# Mutating a nanobody against an FeS cluster biogenesis domain-containing protein

The target is an FeS cluster biogenesis domain-containing protein.

Target sequence: MSADTTTEQITSDGIVLTDAAALKVKALLAAEGREDLTLRVAVQPGGCSGLRYQLFFDDRSLDGDVTKDFNGVGVVTDRMSSPYLGGATIDFVDTIEKQGFTIDNPNAGSSCACGDSFS

Starting nanobody, numbered sequentially along its chain: QLQLVESGGGLVQAGGSMRLSCAASGTSYIYAAGWHRQAPGKQRELVARILFSRTYYDDSVKGRFTISRDNTKNTVYLQMNSLKVEDTAVYYCAAAIGILLDDDEDLPYWGQGTQVTVSS

Every structure and outcome here is a computed prediction, with no experiment to confirm it.

## Lysine in place of Ser28, phenylalanine in place of Tyr29, serine in place of Ile99

Problem: What do these three mutations do to the binder's affinity?

Solution: They lower predicted affinity. Originally, Ser28 only grazes the target, Tyr29 hydrogen-bonds to target Glu32, and Ile99 rests against target Leu55, Phe57 and Phe101. The mutant cannot be placed reliably. Losing a hydroxyl and a hydrophobic side chain may both matter, but their effects cannot be separated.

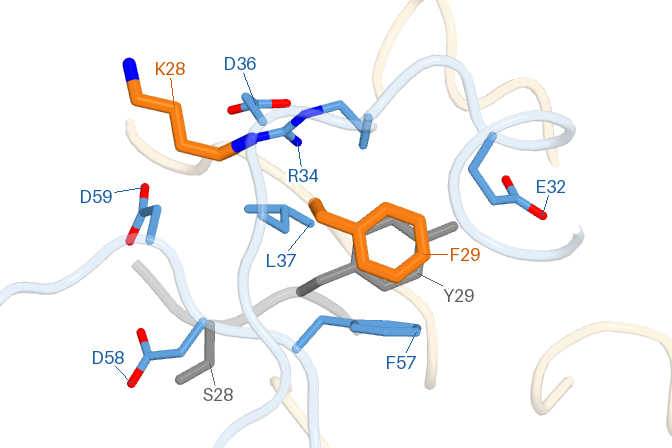
Lysine in place of Ser28 and phenylalanine in place of Tyr29 near target Glu32 and Phe57, with old side chains gray, new ones orange and target residues blue. The close-ups each come from a single predicted structure, whose polar contacts are dashed; some don't hold up in repeat predictions, and the text doesn't count them.

## Leucine in place of Ile97, tyrosine in place of Gly98, serine in place of Asp106

Problem: Does this mutant improve on the working design, still the starting sequence?

Solution: No, predicted binding declines sharply. In the binder's CDR3 loop, Ile97 normally leans on target Phe56, Gly98 makes little contact, and Asp106 forms a salt bridge with target Arg52. Serine gives up that charge pairing, though without a dependable pose the cause stays open.

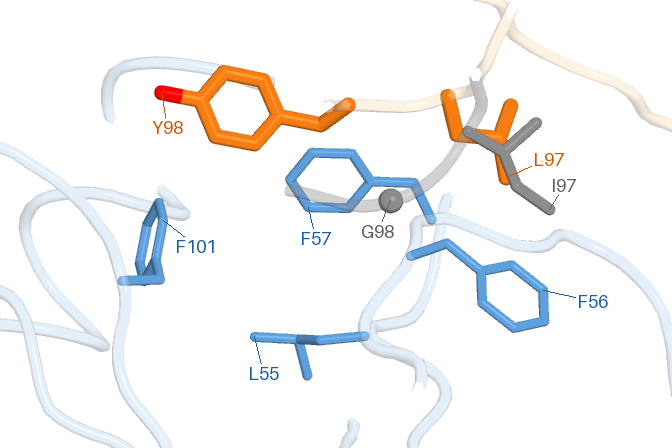
Leucine in place of Ile97 and tyrosine in place of Gly98, overlaid on the earlier pose beside target Leu55 and Phe56.

## Glutamate in place of Leu100

Problem: How is binding affected by glutamate here?

Solution: Negatively, the prediction says. Leu100, in CDR3, nestles among target Tyr53, Leu55, Thr102 and Ile103. The mutant's placement is uncertain, but burying a charge in this largely hydrophobic patch is probably costly.

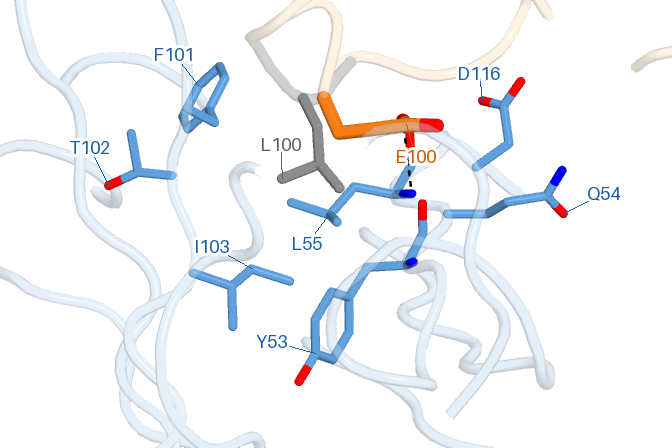
Glutamate in place of Leu100, near target Tyr53, Leu55 and Ile103.

## Serine in place of Tyr29

Problem: What does serine at this CDR1 position do to affinity?

Solution: It lowers the computed affinity. Tyr29 lies against target Glu32, Leu37 and Phe57 and hydrogen-bonds to that glutamate. No reliable pose emerges for serine, which is probably too short to span these residues.

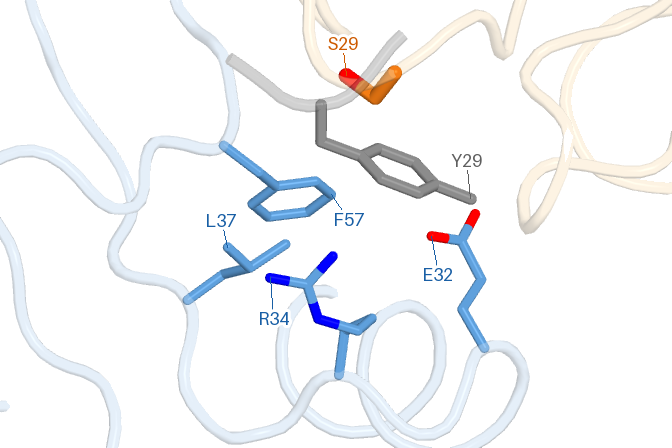
Serine in place of Tyr29, near target Glu32, Leu37 and Phe57.

## Alanine in place of Phe52, valine in place of Ile99, glutamate in place of Asp104

Problem: Does this combination bind better than the working design?

Solution: Yes, predicted binding improves, and all three mutations carry forward. In CDR2, Phe52 presses on target Leu28 and Glu32, whereas alanine only brushes the surface. Val99 keeps isoleucine's packing partners and adds a backbone hydrogen bond to target Phe101. Glu104 skims the target, where aspartate has no steady contact.

The binder also shifts, so that its Ser28 hydrogen-bonds to target Arg34 and Asp59, and its Arg54 forms a salt bridge with target Asp94. This mutant alone cannot show which mutation helps.

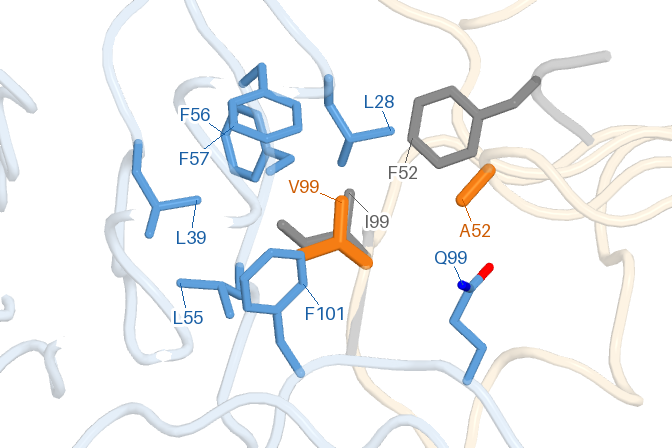
Alanine in place of Phe52 and valine in place of Ile99, near target Leu28, Leu55 and Phe101.

## Isoleucine in place of Val99

Problem: How is binding affected by returning to isoleucine?

Solution: Positively, as modelled, and Ile99 joins the working design. Both residues contact target Leu55, Phe57 and Phe101. The added backbone bond and the binder's Arg54 salt bridge disappear, while its Ile97 regains contact with target Phe56. Isoleucine's extra carbon plausibly fills this hydrophobic site better.

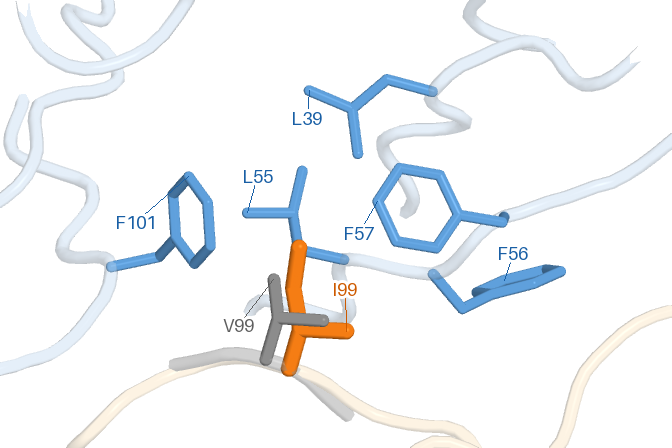
Isoleucine in place of Val99, near target Leu55, Phe57 and Phe101.

## Histidine in place of Tyr29, glycine in place of Ser53, phenylalanine in place of Leu100

Problem: What does this trio do to affinity?

Solution: It greatly lowers predicted affinity. His29 keeps tyrosine's contacts, and binder position 53 hardly engages the target either way. Phe100 leaves target Tyr53 and Leu55 and meets target Phe101 and Asp116. That rearrangement is one possible cause among the three mutations.

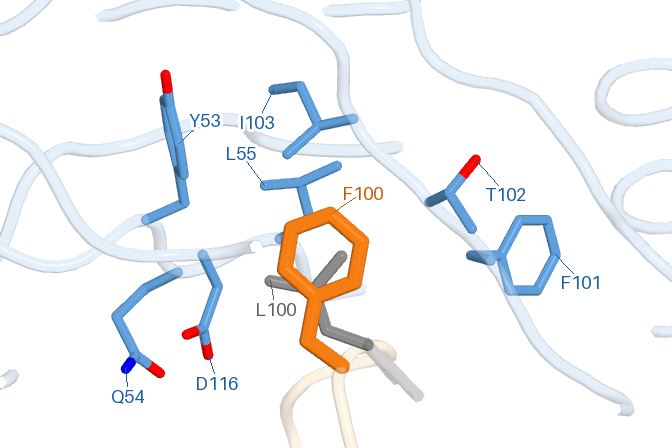
Phenylalanine in place of Leu100, near target Tyr53, Leu55 and Phe101.

## Phenylalanine in place of Ala52

Problem: Does restoring this ring improve on the working design?

Solution: No, modelled binding falls steeply. Alanine just grazes target Leu28, while phenylalanine contacts target Leu28, Glu32 and Phe57. However, binder Ser28 loses its backbone bond to target Arg34, and binder Tyr29 stops packing against target Glu32. The ring seems to keep CDR1 from settling, which suggests that alanine contributes to the earlier gain.

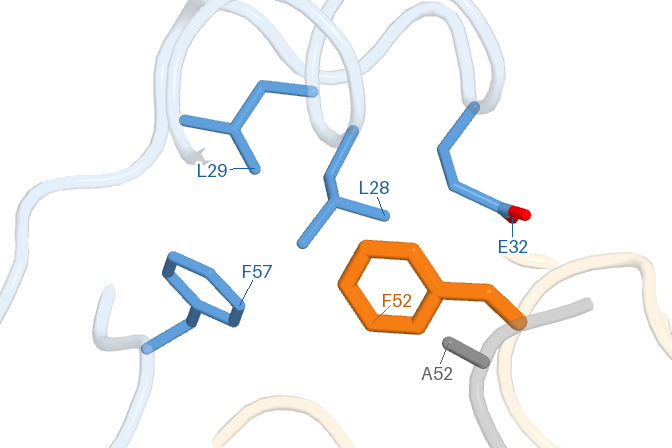
Phenylalanine in place of Ala52, near target Leu28, Glu32 and Phe57.

## Serine in place of Leu100

Problem: How is binding affected by serine here?

Solution: Very negatively, by prediction. Serine loses leucine's packing and merely brushes target Phe101. The pose shifts, and binder Leu101 takes over contact with target Tyr53 and Leu55, apparently without making up for the missing hydrophobic bulk.

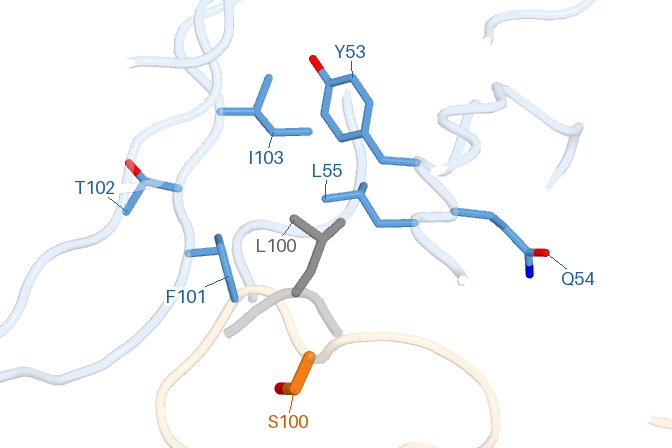
Serine in place of Leu100, near target Tyr53, Leu55 and Phe101.

## Leucine in place of Ile99

Problem: What does this isomer do to affinity?

Solution: It lowers the expected affinity. Leucine keeps isoleucine's partners, adding contact with target Phe56 and a backbone bond to target Phe101. The contacts therefore do not explain the decline.

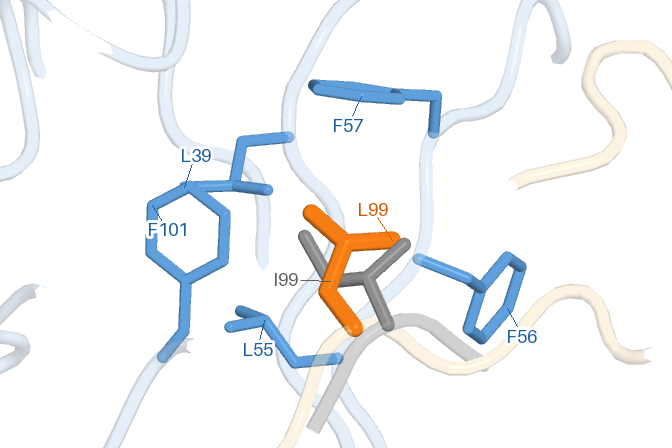
Leucine in place of Ile99, near target Leu55, Phe56 and Phe101.

## Isoleucine in place of Leu100

Problem: Does the Ile100 version bind better than the working design?

Solution: No, predicted binding is far weaker, and no trustworthy pose emerges. Isoleucine matches leucine in size but branches closer to the backbone, which may fit poorly against target Tyr53, Leu55 and Ile103.

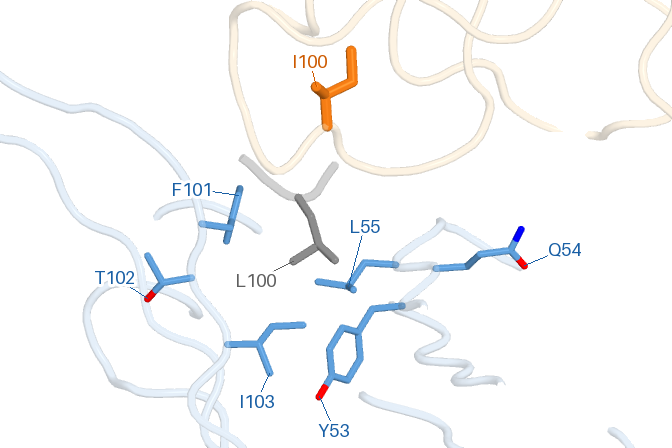
Isoleucine in place of Leu100, near target Tyr53, Leu55 and Ile103.

## Phenylalanine in place of Leu100

Problem: How is binding affected by this mutation alone?

Solution: Negatively, as computed. The ring keeps target Thr102 and Ile103 but again abandons target Tyr53 and Leu55, suggesting that the patch needs leucine's shape as well as its hydrophobicity. The decline is smaller than when His29 and Gly53 accompany it in the binder, so one or both probably add to the damage there.

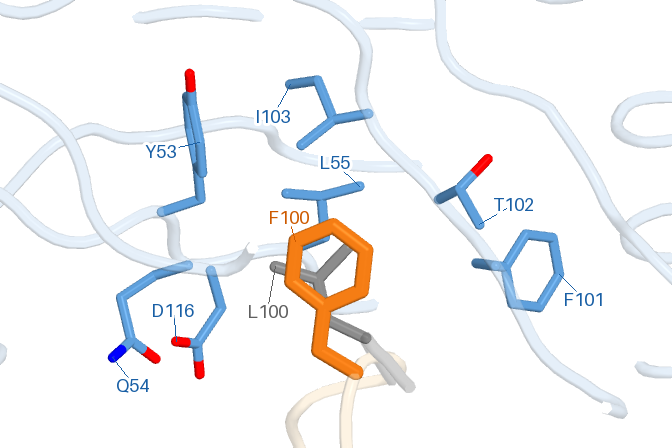
Phenylalanine in place of Leu100, near target Tyr53, Thr102 and Ile103.

## Glutamate in place of Tyr29

Problem: What does an acidic side chain here do to affinity?

Solution: It lowers predicted affinity substantially. Tyrosine's contacts with target Glu32, Leu37 and Phe57 vanish, and the binder adopts a different pose in which glutamate has no steady partner. Repulsion from target Glu32 may compound the loss of the ring.

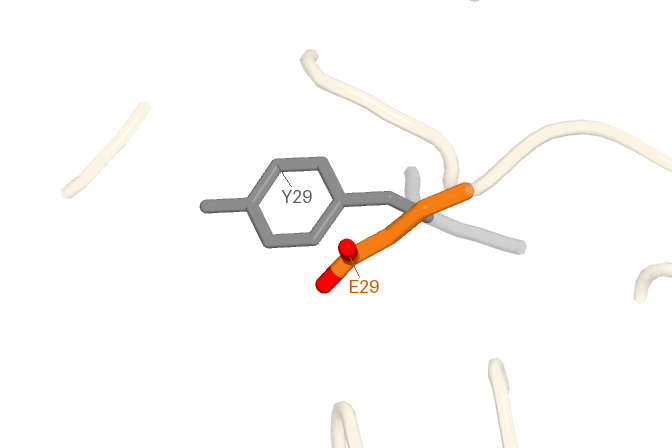
Glutamate in place of Tyr29, with the old binder overlaid on the new pose and no target residue close enough to draw.

## Asparagine in place of Gly98

Problem: Does the Asn98 version improve on the working design?

Solution: Yes, modelled binding improves, and Asn98 is kept. Glycine only skims target Leu55 and Phe56. Asparagine hydrogen-bonds to target Gln54 and to the backbone of target Tyr53 and Leu55, so its amide appears well matched to this strand's polar groups. Binder Tyr31 and Ile99 also gain contact with target Phe101 and Leu39 respectively, though binder Leu101 loses some packing.

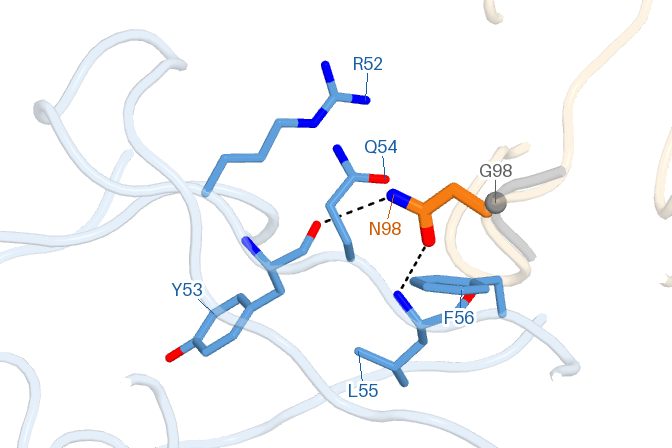
Asparagine in place of Gly98, near target Tyr53, Gln54 and Leu55.

## Valine in place of Ser28, tyrosine in place of Asn98, phenylalanine in place of Glu105

Problem: How is binding affected by these mutations together?

Solution: Very negatively, in the prediction. Val28 cannot make serine's hydrogen bond to target Asp59. Tyr98 still bonds to target Gln54 but loses asparagine's bonds to the strand's backbone. Phe105 removes a negative charge near target Asp116 yet finds no steady contact. The lost hydrogen bonds may outweigh any relief from repulsion, though no mutation is isolated.

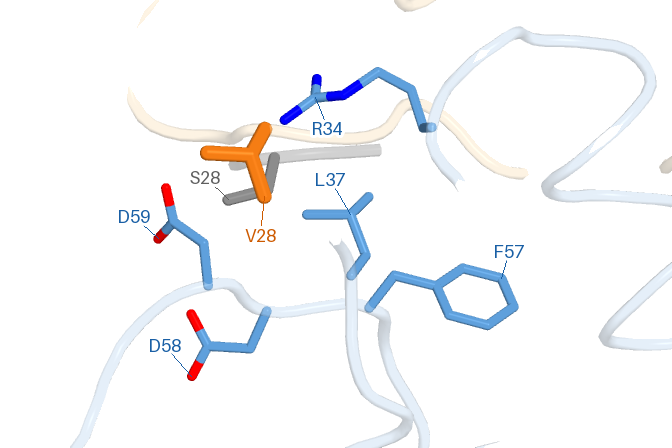
Valine in place of Ser28, near target Arg34, Leu37 and Asp59.

## Alanine in place of Tyr31

Problem: What does trimming this CDR1 side chain do to affinity?

Solution: It sharply lowers computed affinity. Tyr31 rests against target Phe101, while alanine makes no lasting contact. Binder Asn98 also loses its bond to target Gln54, and binder Ile99 parts from target Leu39, so the ring may help position CDR3.

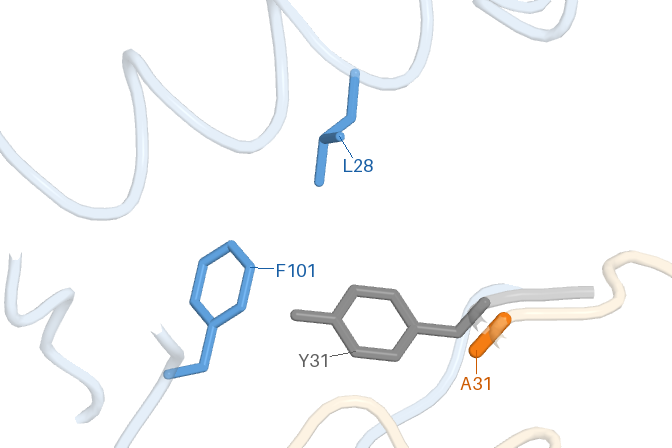
Alanine in place of Tyr31, near target Leu28 and Phe101.

## Leucine in place of Asn98

Problem: Does the Leu98 version bind better than the working design?

Solution: No, predicted binding declines greatly, and the mutant cannot be placed with confidence. Leucine resembles asparagine in size, but its side chain cannot hydrogen-bond to target Tyr53, Gln54 or Leu55. This points to the amide as the useful feature.

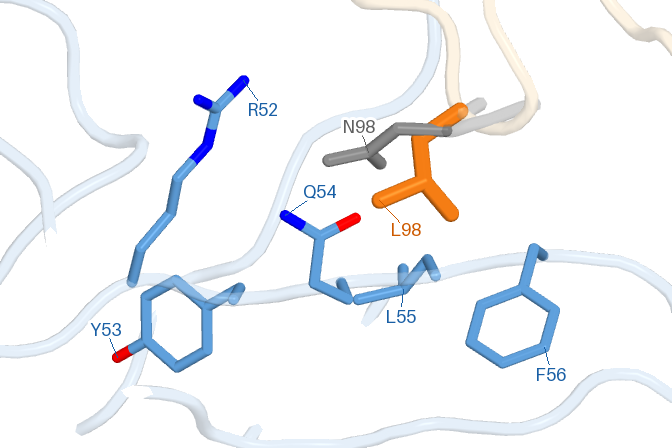
Leucine in place of Asn98, overlaid on the earlier pose beside target Tyr53, Gln54 and Leu55.

## The resulting design and what the target wants

The best design of the series has this sequence: QLQLVESGGGLVQAGGSMRLSCAASGTSYIYAAGWHRQAPGKQRELVARILASRTYYDDSVKGRFTISRDNTKNTVYLQMNSLKVEDTAVYYCAAAINILLDDEEDLPYWGQGTQVTVSS

It carries alanine in place of Phe52, asparagine in place of Gly98 and glutamate in place of Asp104, although that glutamate is never tested alone. It is predicted to bind far better than the start, with a confidently modelled interface.

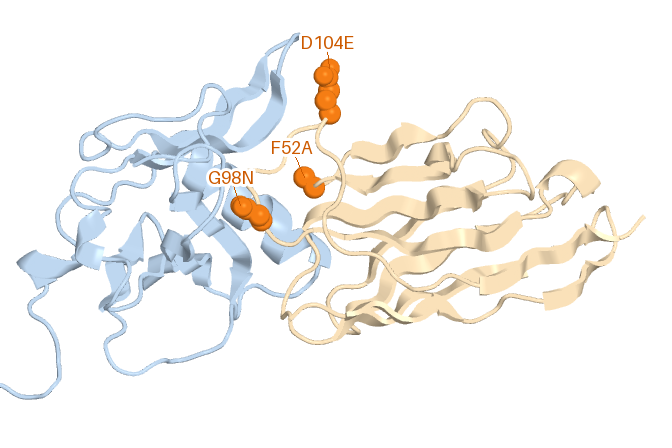
The whole complex, with the target pale blue, the binder pale orange and side chains that differ from the start as orange spheres.

The predictions favor a CDR3 that meets the target's strands with both hydrogen bonds and closely fitted hydrophobic side chains. At binder position 98, that means asparagine, bonding along target Tyr53 to Leu55. At 99, isoleucine does better than valine or leucine against target Leu55, Phe57 and Phe101. At 100, leucine outranks every alternative tried, whether charged, small, aromatic or differently branched.

Elsewhere in the binder, the predictions favor tyrosines at 29 and 31, covering target Leu37, Phe57 and Phe101, and a small residue at 52, which seems to let binder Ser28 reach target Arg34 and Asp59. They disfavor glutamate at binder positions 29 and 100, a bulky ring at 52 and a hydrophobic replacement for the amide at 98.